The surface this binder covers, on a DUF4625 domain-containing protein from Bacteroidota, is a set of strands and an adjoining loop. The strands mix charged and polar side chains with a few nonpolar ones, and the loop is mostly small and polar.

Target sequence: MKKIAPFFLLLLANMYCSKNNGSSDDRVAPAITLSSPAQGQTFAGNQVVAITGTITDAEKIAEVHIHISNTDNGSLLVDIHRYPGTGNYALNETFTIPGNGTYRIQVIAKDNSANEGRTTVSISSN

Starting binder, a nanobody: QVKLEESGGGSVQTGGSLRLTCAASGRTSSIYYMGWFRQAPGKEREFVSGIDVYDGFTGYADSVKGRFTISRDNAKNTVDLQMNSLKPEDTAIYYCAAATDWGGLNSLEKYGYWGQGTQVTVSS

Folding the sequences together gives this model.
């Protein structure tokens, strides 16, 4: 016995909502490239960690946030906000290791179109 | 604009297990973190566990680490707390919470949306 499916008029997500040729409301998030630290890098206690890299966006980078958390309990140790207003930004921040443990360094960049790029690196100290 | 509903609470003997579920609805795309807090009678509300919805980064209170596991199903907008090796001191009302602002996973003040709570009771 065959059932006739109800007429389903699905449409038509035409490309008009996303695929304008040459559209300026591009959904490309800022690109984040970390030069340091490396994923999994280990440090001595009290060592100063350099957080360096480059952030680029086809339009403008409105906000850059750097969050550093203790991975054991999720506590936020560092909360840095920057507001470049340019298409290219040189990331250059520091973090002093407070003790033994593992830490997550998260870099978040938002452009003027509300697109958001994120990158995360984990480091440790014994 | 975010609503949270907990389920899965109940009573269990020491050493038992329970699984709590929190379902989020409304403007769930604005959520950065989801977490569990608990409050025992006469105590302040305390952090239990949290999860960053973007990268799955988790945090746990020292008192539950190794016994509790938080997980998220992004497709269903749910967060689960698997509670193993339960002790009488885990007895509390457990609250699901959501944060729409950045902060520490364990920062109570960053969580602006709360469920009504579910009772967990662990008997000797």
């Amino acid at each position: 016995m065959k059932k006739i499916a109800p007429f389903f008029l699905l449409l038509l997500a035409n490309m008009y909502c996303s695929k304008n040729n040459g559209s300026s409301d591009d959904r490309v998030a800022p690109a984040i490239t970390l030069s340091s630290p490396a994923q999994g890098q280990t440090f001595a206690g009290n060592q100063v960690v350099a957080i360096t890299g480059t952030i680029t966006d086809a339009e403008k980078i409105a906000e850059v946030h750097i969050h550093i958390s203790n991975t054991d309990n999720g506590s936020l140790l560092v909360d840095i906000h920057r507001y470049p207003g340019t298409g290219n930004y040189a990331l250059n921040e520091t973090f002093t290791i407070p003790g033994n443990g593992t830490y997550r360094i998260q870099v978040i960049a938002k452009d003027n179109s509300a697109n958001e790029g994120r990158t995360t690196v984990s480091i440790s100290s014994n | 604009q975010v609503k949270l509903e907990e389920s899965g609470g109940g009573s269990v003997q020491t050493g038992g297990s329970l699984r709590l579920t929190c379902a989020a609805s409304g403007r769930t795309s604005s959520i950065y973190y989801m977490g569990w807090f608990r409050q025992a009678p006469g105590k302040e509300r305390e952090f239990v566990s949290g999860i960053d919805v973007y990268d799955g980064f988790t945090g746990y209170a020292d008192s539950v680490k190794g016994r509790f596991t938080i997980s998220r199903d992004n497709a269903k907008n749910t967060v689960d707390l698997q509670m193993n090796s339960l002790k009488p001191e885990d007895t509390a009302i457990y609250y699901c919470a959501a944060a729409t602002d950045w902060g520490g996973l364990n920062s109570l003040e960053k969580y602006g949306y709360w469920g009504q709570g579910t009772q967990v009771t662990v008997s000797s």

Every structure and binding effect here is predicted, and nothing has been measured. Residues are numbered sequentially along each chain, without an antibody numbering scheme. Each trial is compared with the parent sequence, the best design up to that point.

## Trial 1: CDR1

Problem: What does Y32E do to the starting nanobody?

Solution: Y32E raises predicted affinity and is carried forward. The tyrosine only grazes target E116 and R118, whereas glutamate forms a salt bridge with R118. That pairing probably outweighs the repulsion from nearby E116.

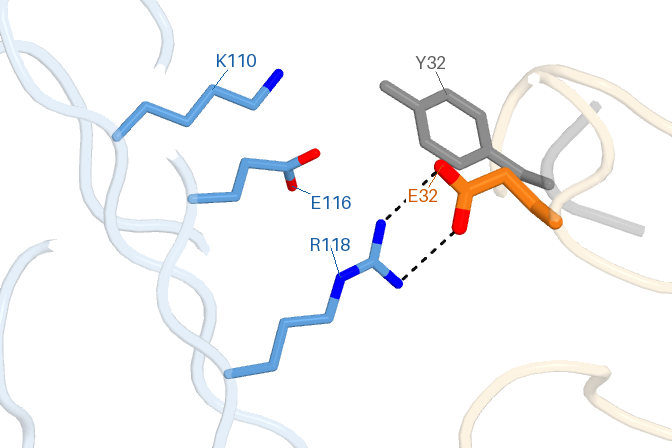
Y32E beside K110, E116 and R118, with the old side chain gray, the new one orange and target residues blue. These views use one predicted model apiece and draw its polar contacts as dashes; the discussion ignores those that don't recur across predictions.

## Trial 2: CDR3

Problem: How does the binder respond to L105S?

Solution: L105S makes the modelled interaction much weaker. Leucine rests against target G74 and shares a backbone hydrogen bond with it, while serine merely brushes G74 and L76. The pose shifts, and binder N106 loses its hydrogen bond to target S75.

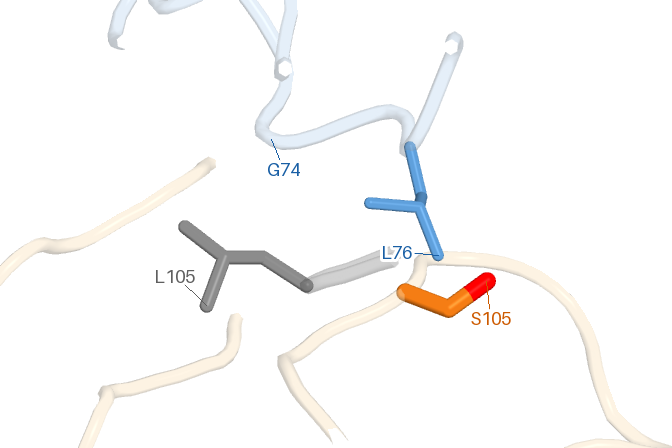
L105S with target G74 and L76.

## Trial 3: CDR3

Problem: What follows from lengthening an amide with N106Q?

Solution: N106Q is disfavored by the calculation. Both residues hydrogen-bond to the backbone of target N73, but only asparagine also lies against target S75 and hydrogen-bonds to it. The longer amide seems to fit this loop less well.

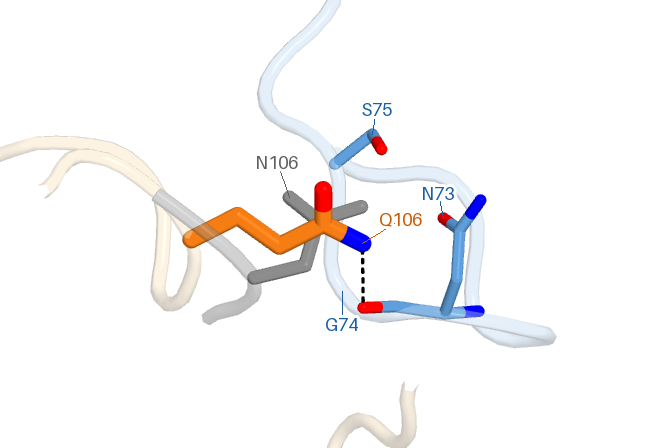
N106Q with target N73, G74 and S75.

## Trial 4: CDR2

Problem: What happens when D52Q removes a charge?

Solution: The D52Q variant is predicted to bind more tightly and becomes the parent sequence. A salt bridge with target R104 gives way to hydrogen bonds with both R104 and Q106, although binder K65 loses a hydrogen bond to the target's D72 backbone. Glutamine's reach and ability to both donate and accept hydrogen bonds may suit this pair.

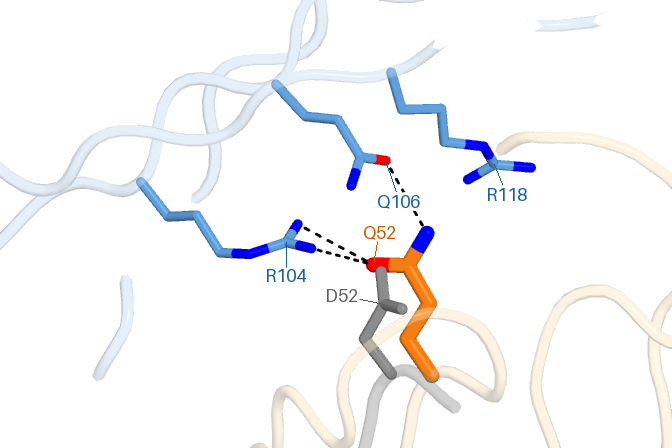
D52Q with target R104, Q106 and R118.

## Trial 5: CDR3

Problem: How does N106S compare with the parent sequence?

Solution: Predicted affinity falls with N106S. Asparagine sits against target S75, which the shorter serine hardly reaches. Binder K65 regains its hydrogen bond to target D72, but binder L105 loses its backbone bond and packing with target G74.

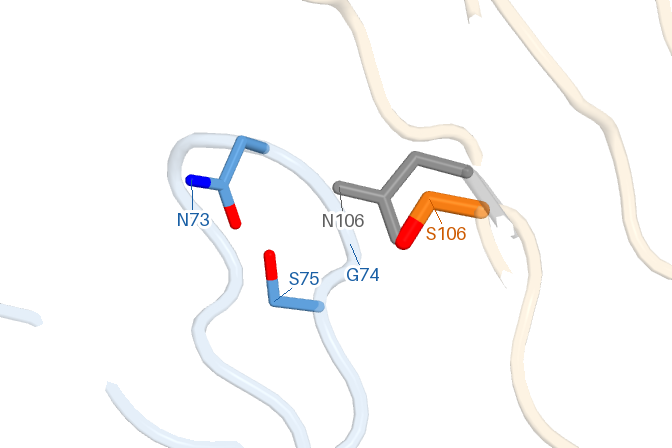
N106S with target N73, G74 and S75.

## Trial 6: CDR3

Problem: What is the effect of W102S?

Solution: With W102S, the modelled interaction gets weaker. Tryptophan covers target H67 and I108, while serine makes only glancing contact with H67 and D79. Binder Q52 also loses both hydrogen bonds, suggesting that bulk here helps seat other parts of the interface.

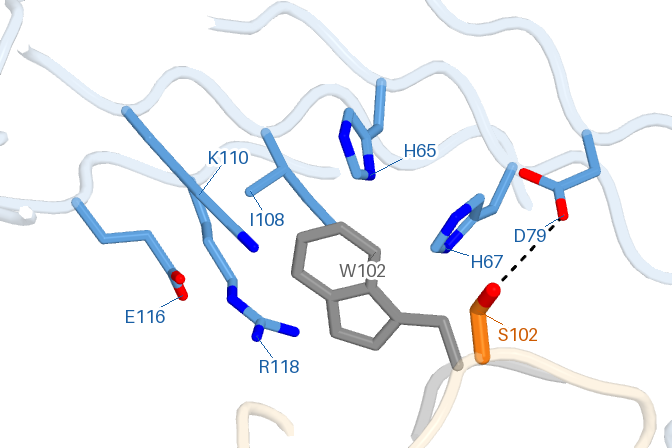
W102S with target H65, H67, D79, I108, K110, E116 and R118.

## Trial 7: CDR3

Problem: What does the pair G103S/N106M do?

Solution: G103S/N106M is favored by the calculation, and both swaps are kept. Methionine lies against target G74 as well as the S75 that asparagine met. Serine, like the glycine before it, skims target L76, and it adds a faint contact with H67.

In the binder's framework, Y60 gains a backbone hydrogen bond with target N73, and K65 gains a hydrogen bond and salt bridge with target D72. Binder L105 loses its bond and packing with G74. Neither swap is tested alone, so the credit cannot be divided.

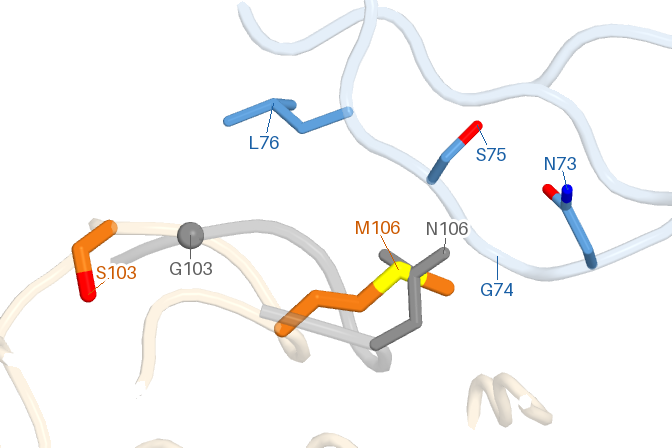
G103S/N106M with target N73, G74, S75 and L76.

## Trial 8: CDR3

Problem: How does the conservative swap L105V fare?

Solution: The L105V variant is predicted to bind far more weakly. Leucine now has only marginal contact with target G74, as does valine, so the contacts do not explain the drop.

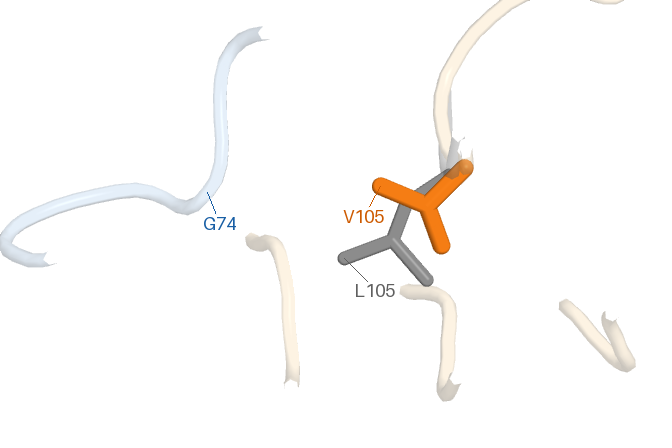
L105V with target G74.

## Trial 9: CDR3

Problem: What comes of introducing a charge with W102R?

Solution: W102R leaves predicted affinity about the same, and tryptophan stays. In this parent sequence, tryptophan lies against target H65, I108, K110 and E116. Arginine lies against H65, H67 and I108 and keeps the backbone hydrogen bond to H67, while binder M106 gains contact with target N73.

Arginine also forms a salt bridge with E116 but approaches the target's positive K110 and R118, effects that may cancel. Together with the serine result, this suggests that size matters more here than an aromatic ring.

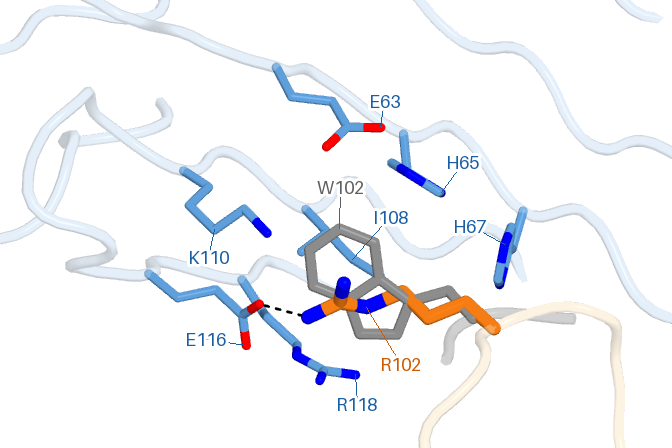
W102R with target E63, H65, H67, I108, K110, E116 and R118.

## Trial 10: CDR1

Problem: What changes with Y33N?

Solution: Predicted affinity rises with Y33N, which joins the parent sequence. Tyrosine scarcely meets target H67, and asparagine has no lasting target contact, so the benefit is probably indirect. Binder W102 trades its backbone hydrogen bond to H67 for a hydrogen bond to target E116, and binder M106 settles against target N73.

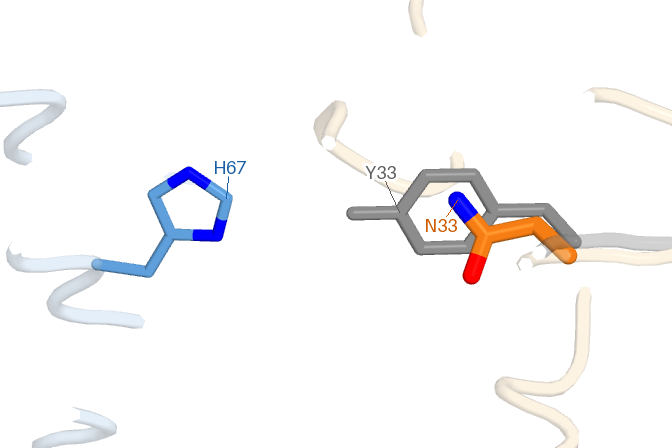
Y33N with target H67.

## Trial 11: CDR2

Problem: What happens when F57G removes a side chain?

Solution: The calculation strongly disfavors F57G. Phenylalanine spans target S69, T71, G74 and R104, where strands and loop meet. Glycine has nothing to fill that space, and the variant cannot be placed on the target with confidence, so its contacts are unknown.

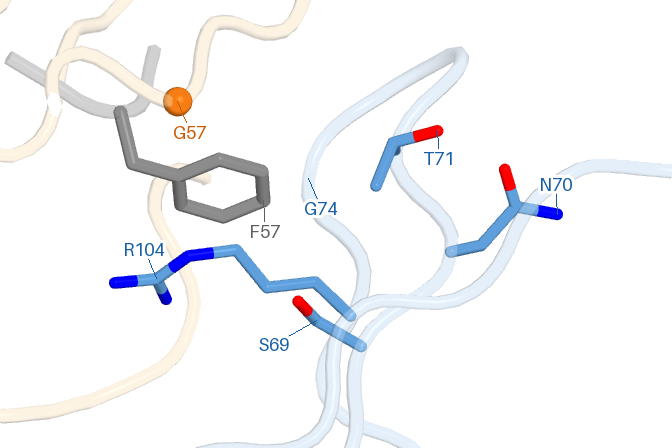
F57G with target S69, N70, T71, G74 and R104.

## Trial 12: CDR2

Problem: How does a different ring behave in F57P?

Solution: F57P sharply lowers predicted affinity, and again the binding position is uncertain. Proline's small ring probably cannot cover the patch that phenylalanine does, and it also constrains the backbone.

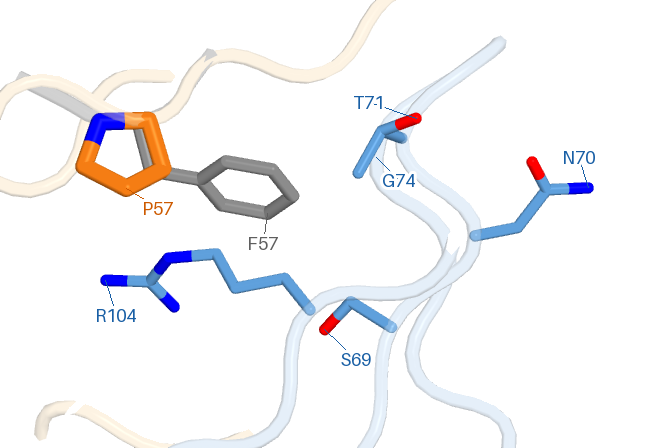
F57P, overlaid on the parent sequence's pose, with target S69, N70, T71, G74 and R104.

## Trial 13: CDR1

Problem: What does reversing a charge with E32K do?

Solution: The modelled interaction becomes far weaker with E32K. Glutamate pairs with target R118, whereas lysine pairs with target E116 and puts a positive charge near R118. The two salt bridges appear not to be interchangeable.

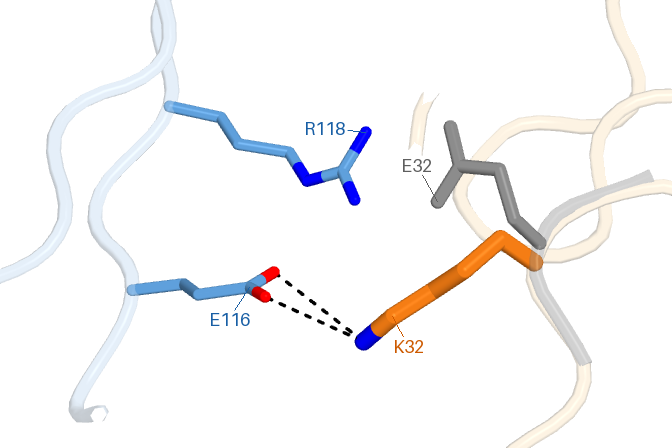
E32K with target E116 and R118.

## Trial 14: CDR1

Problem: What about a nonpolar residue, as in E32I?

Solution: E32I brings a large fall in predicted affinity. The salt bridge to target R118 disappears, isoleucine finds no stable partner, and binder W102 exchanges contact with target K110 for R118. Glutamate outranks tyrosine, lysine and isoleucine, which points to the value of a negative charge here.

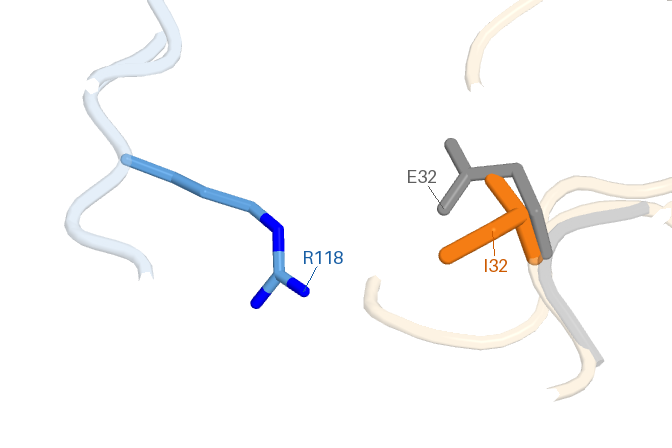
E32I with target R118.

## Trial 15: CDR2

Problem: How does a flexible nonpolar chain perform in F57M?

Solution: The F57M variant is predicted to bind much more weakly. Methionine retains phenylalanine's contacts with target S69, T71 and R104 but misses G74, and the pose moves. Binder Y60 loses its backbone bond to target N73, and binder K65 its packing against target D72.

Binder Y54 gains a hydrogen bond to the target's R118 backbone, and binder W102 shifts from target H65 to H67 and L76, evidently without compensating. All three swaps at position 57 suggest that a broad, flat ring holds the binder in place.

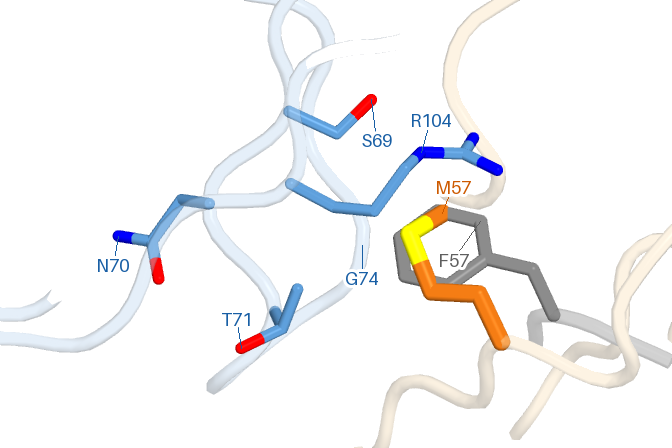
F57M with target S69, N70, T71, G74 and R104.

## Trial 16: CDR3

Problem: What results from L105Q?

Solution: L105Q is heavily disfavored by the calculation. Leucine and glutamine both just graze target G74. Binder W102 gains contact with target H67 but loses its hydrogen bond to E116, and binder M106 leaves target N73. Since serine and valine also fare poorly, leucine may help shape CDR3, though its own contacts cannot establish this.

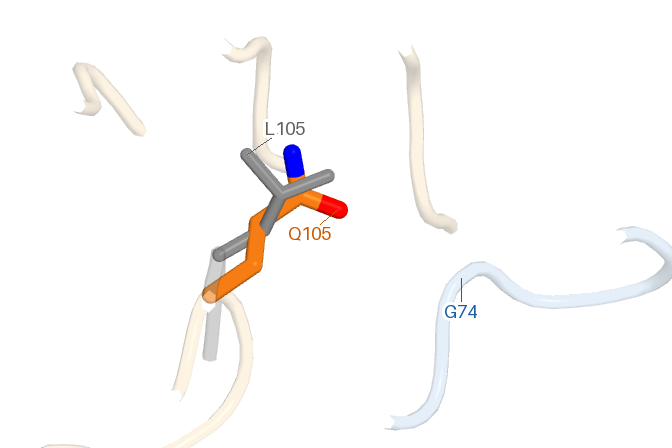
L105Q with target G74.

## What the predictions favor

The best design carries Y32E/Y33N/D52Q/G103S/N106M. It is predicted to bind far more tightly than the starting nanobody, with a confidently modelled interface.

Final sequence: QVKLEESGGGSVQTGGSLRLTCAASGRTSSIENMGWFRQAPGKEREFVSGIQVYDGFTGYADSVKGRFTISRDNAKNTVDLQMNSLKPEDTAIYYCAAATDWSGLMSLEKYGYWGQGTQVTVSS

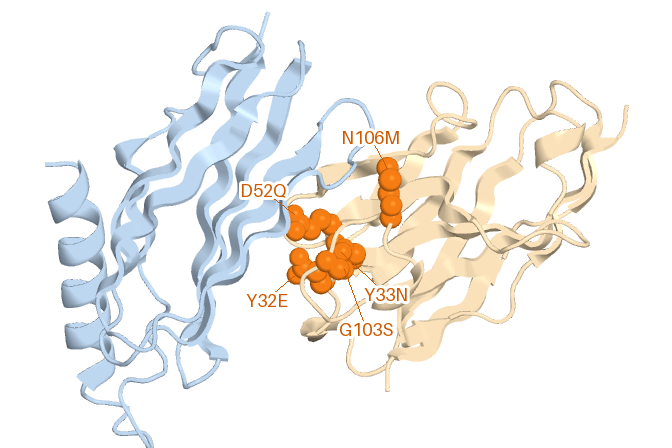
The whole final complex, with the target pale blue, the binder pale orange and side chains that differ from the start as orange spheres.

On the strands, the predictions favor an acid at binder position 32 facing target R118, and glutamine at 52 linking target R104 and Q106. Binder Y54 against R118 and D55 paired with R104 also contribute contacts, though neither is varied. Position 102 calls for a large side chain over target H65 and I108, with tryptophan and arginine about equal.

Along the target's loop, the predictions favor phenylalanine at binder position 57, with framework Y60 and K65 holding target N73 and D72. Methionine at 106, against target N73 and S75, is supported only together with serine at 103. Leucine at 105 and asparagine at 33 are preferred despite little direct contact.

The swaps to avoid are lysine or isoleucine at 32, serine at 102, and glutamine or serine at 106. Every tested replacement of binder F57 or L105 carries a large predicted cost.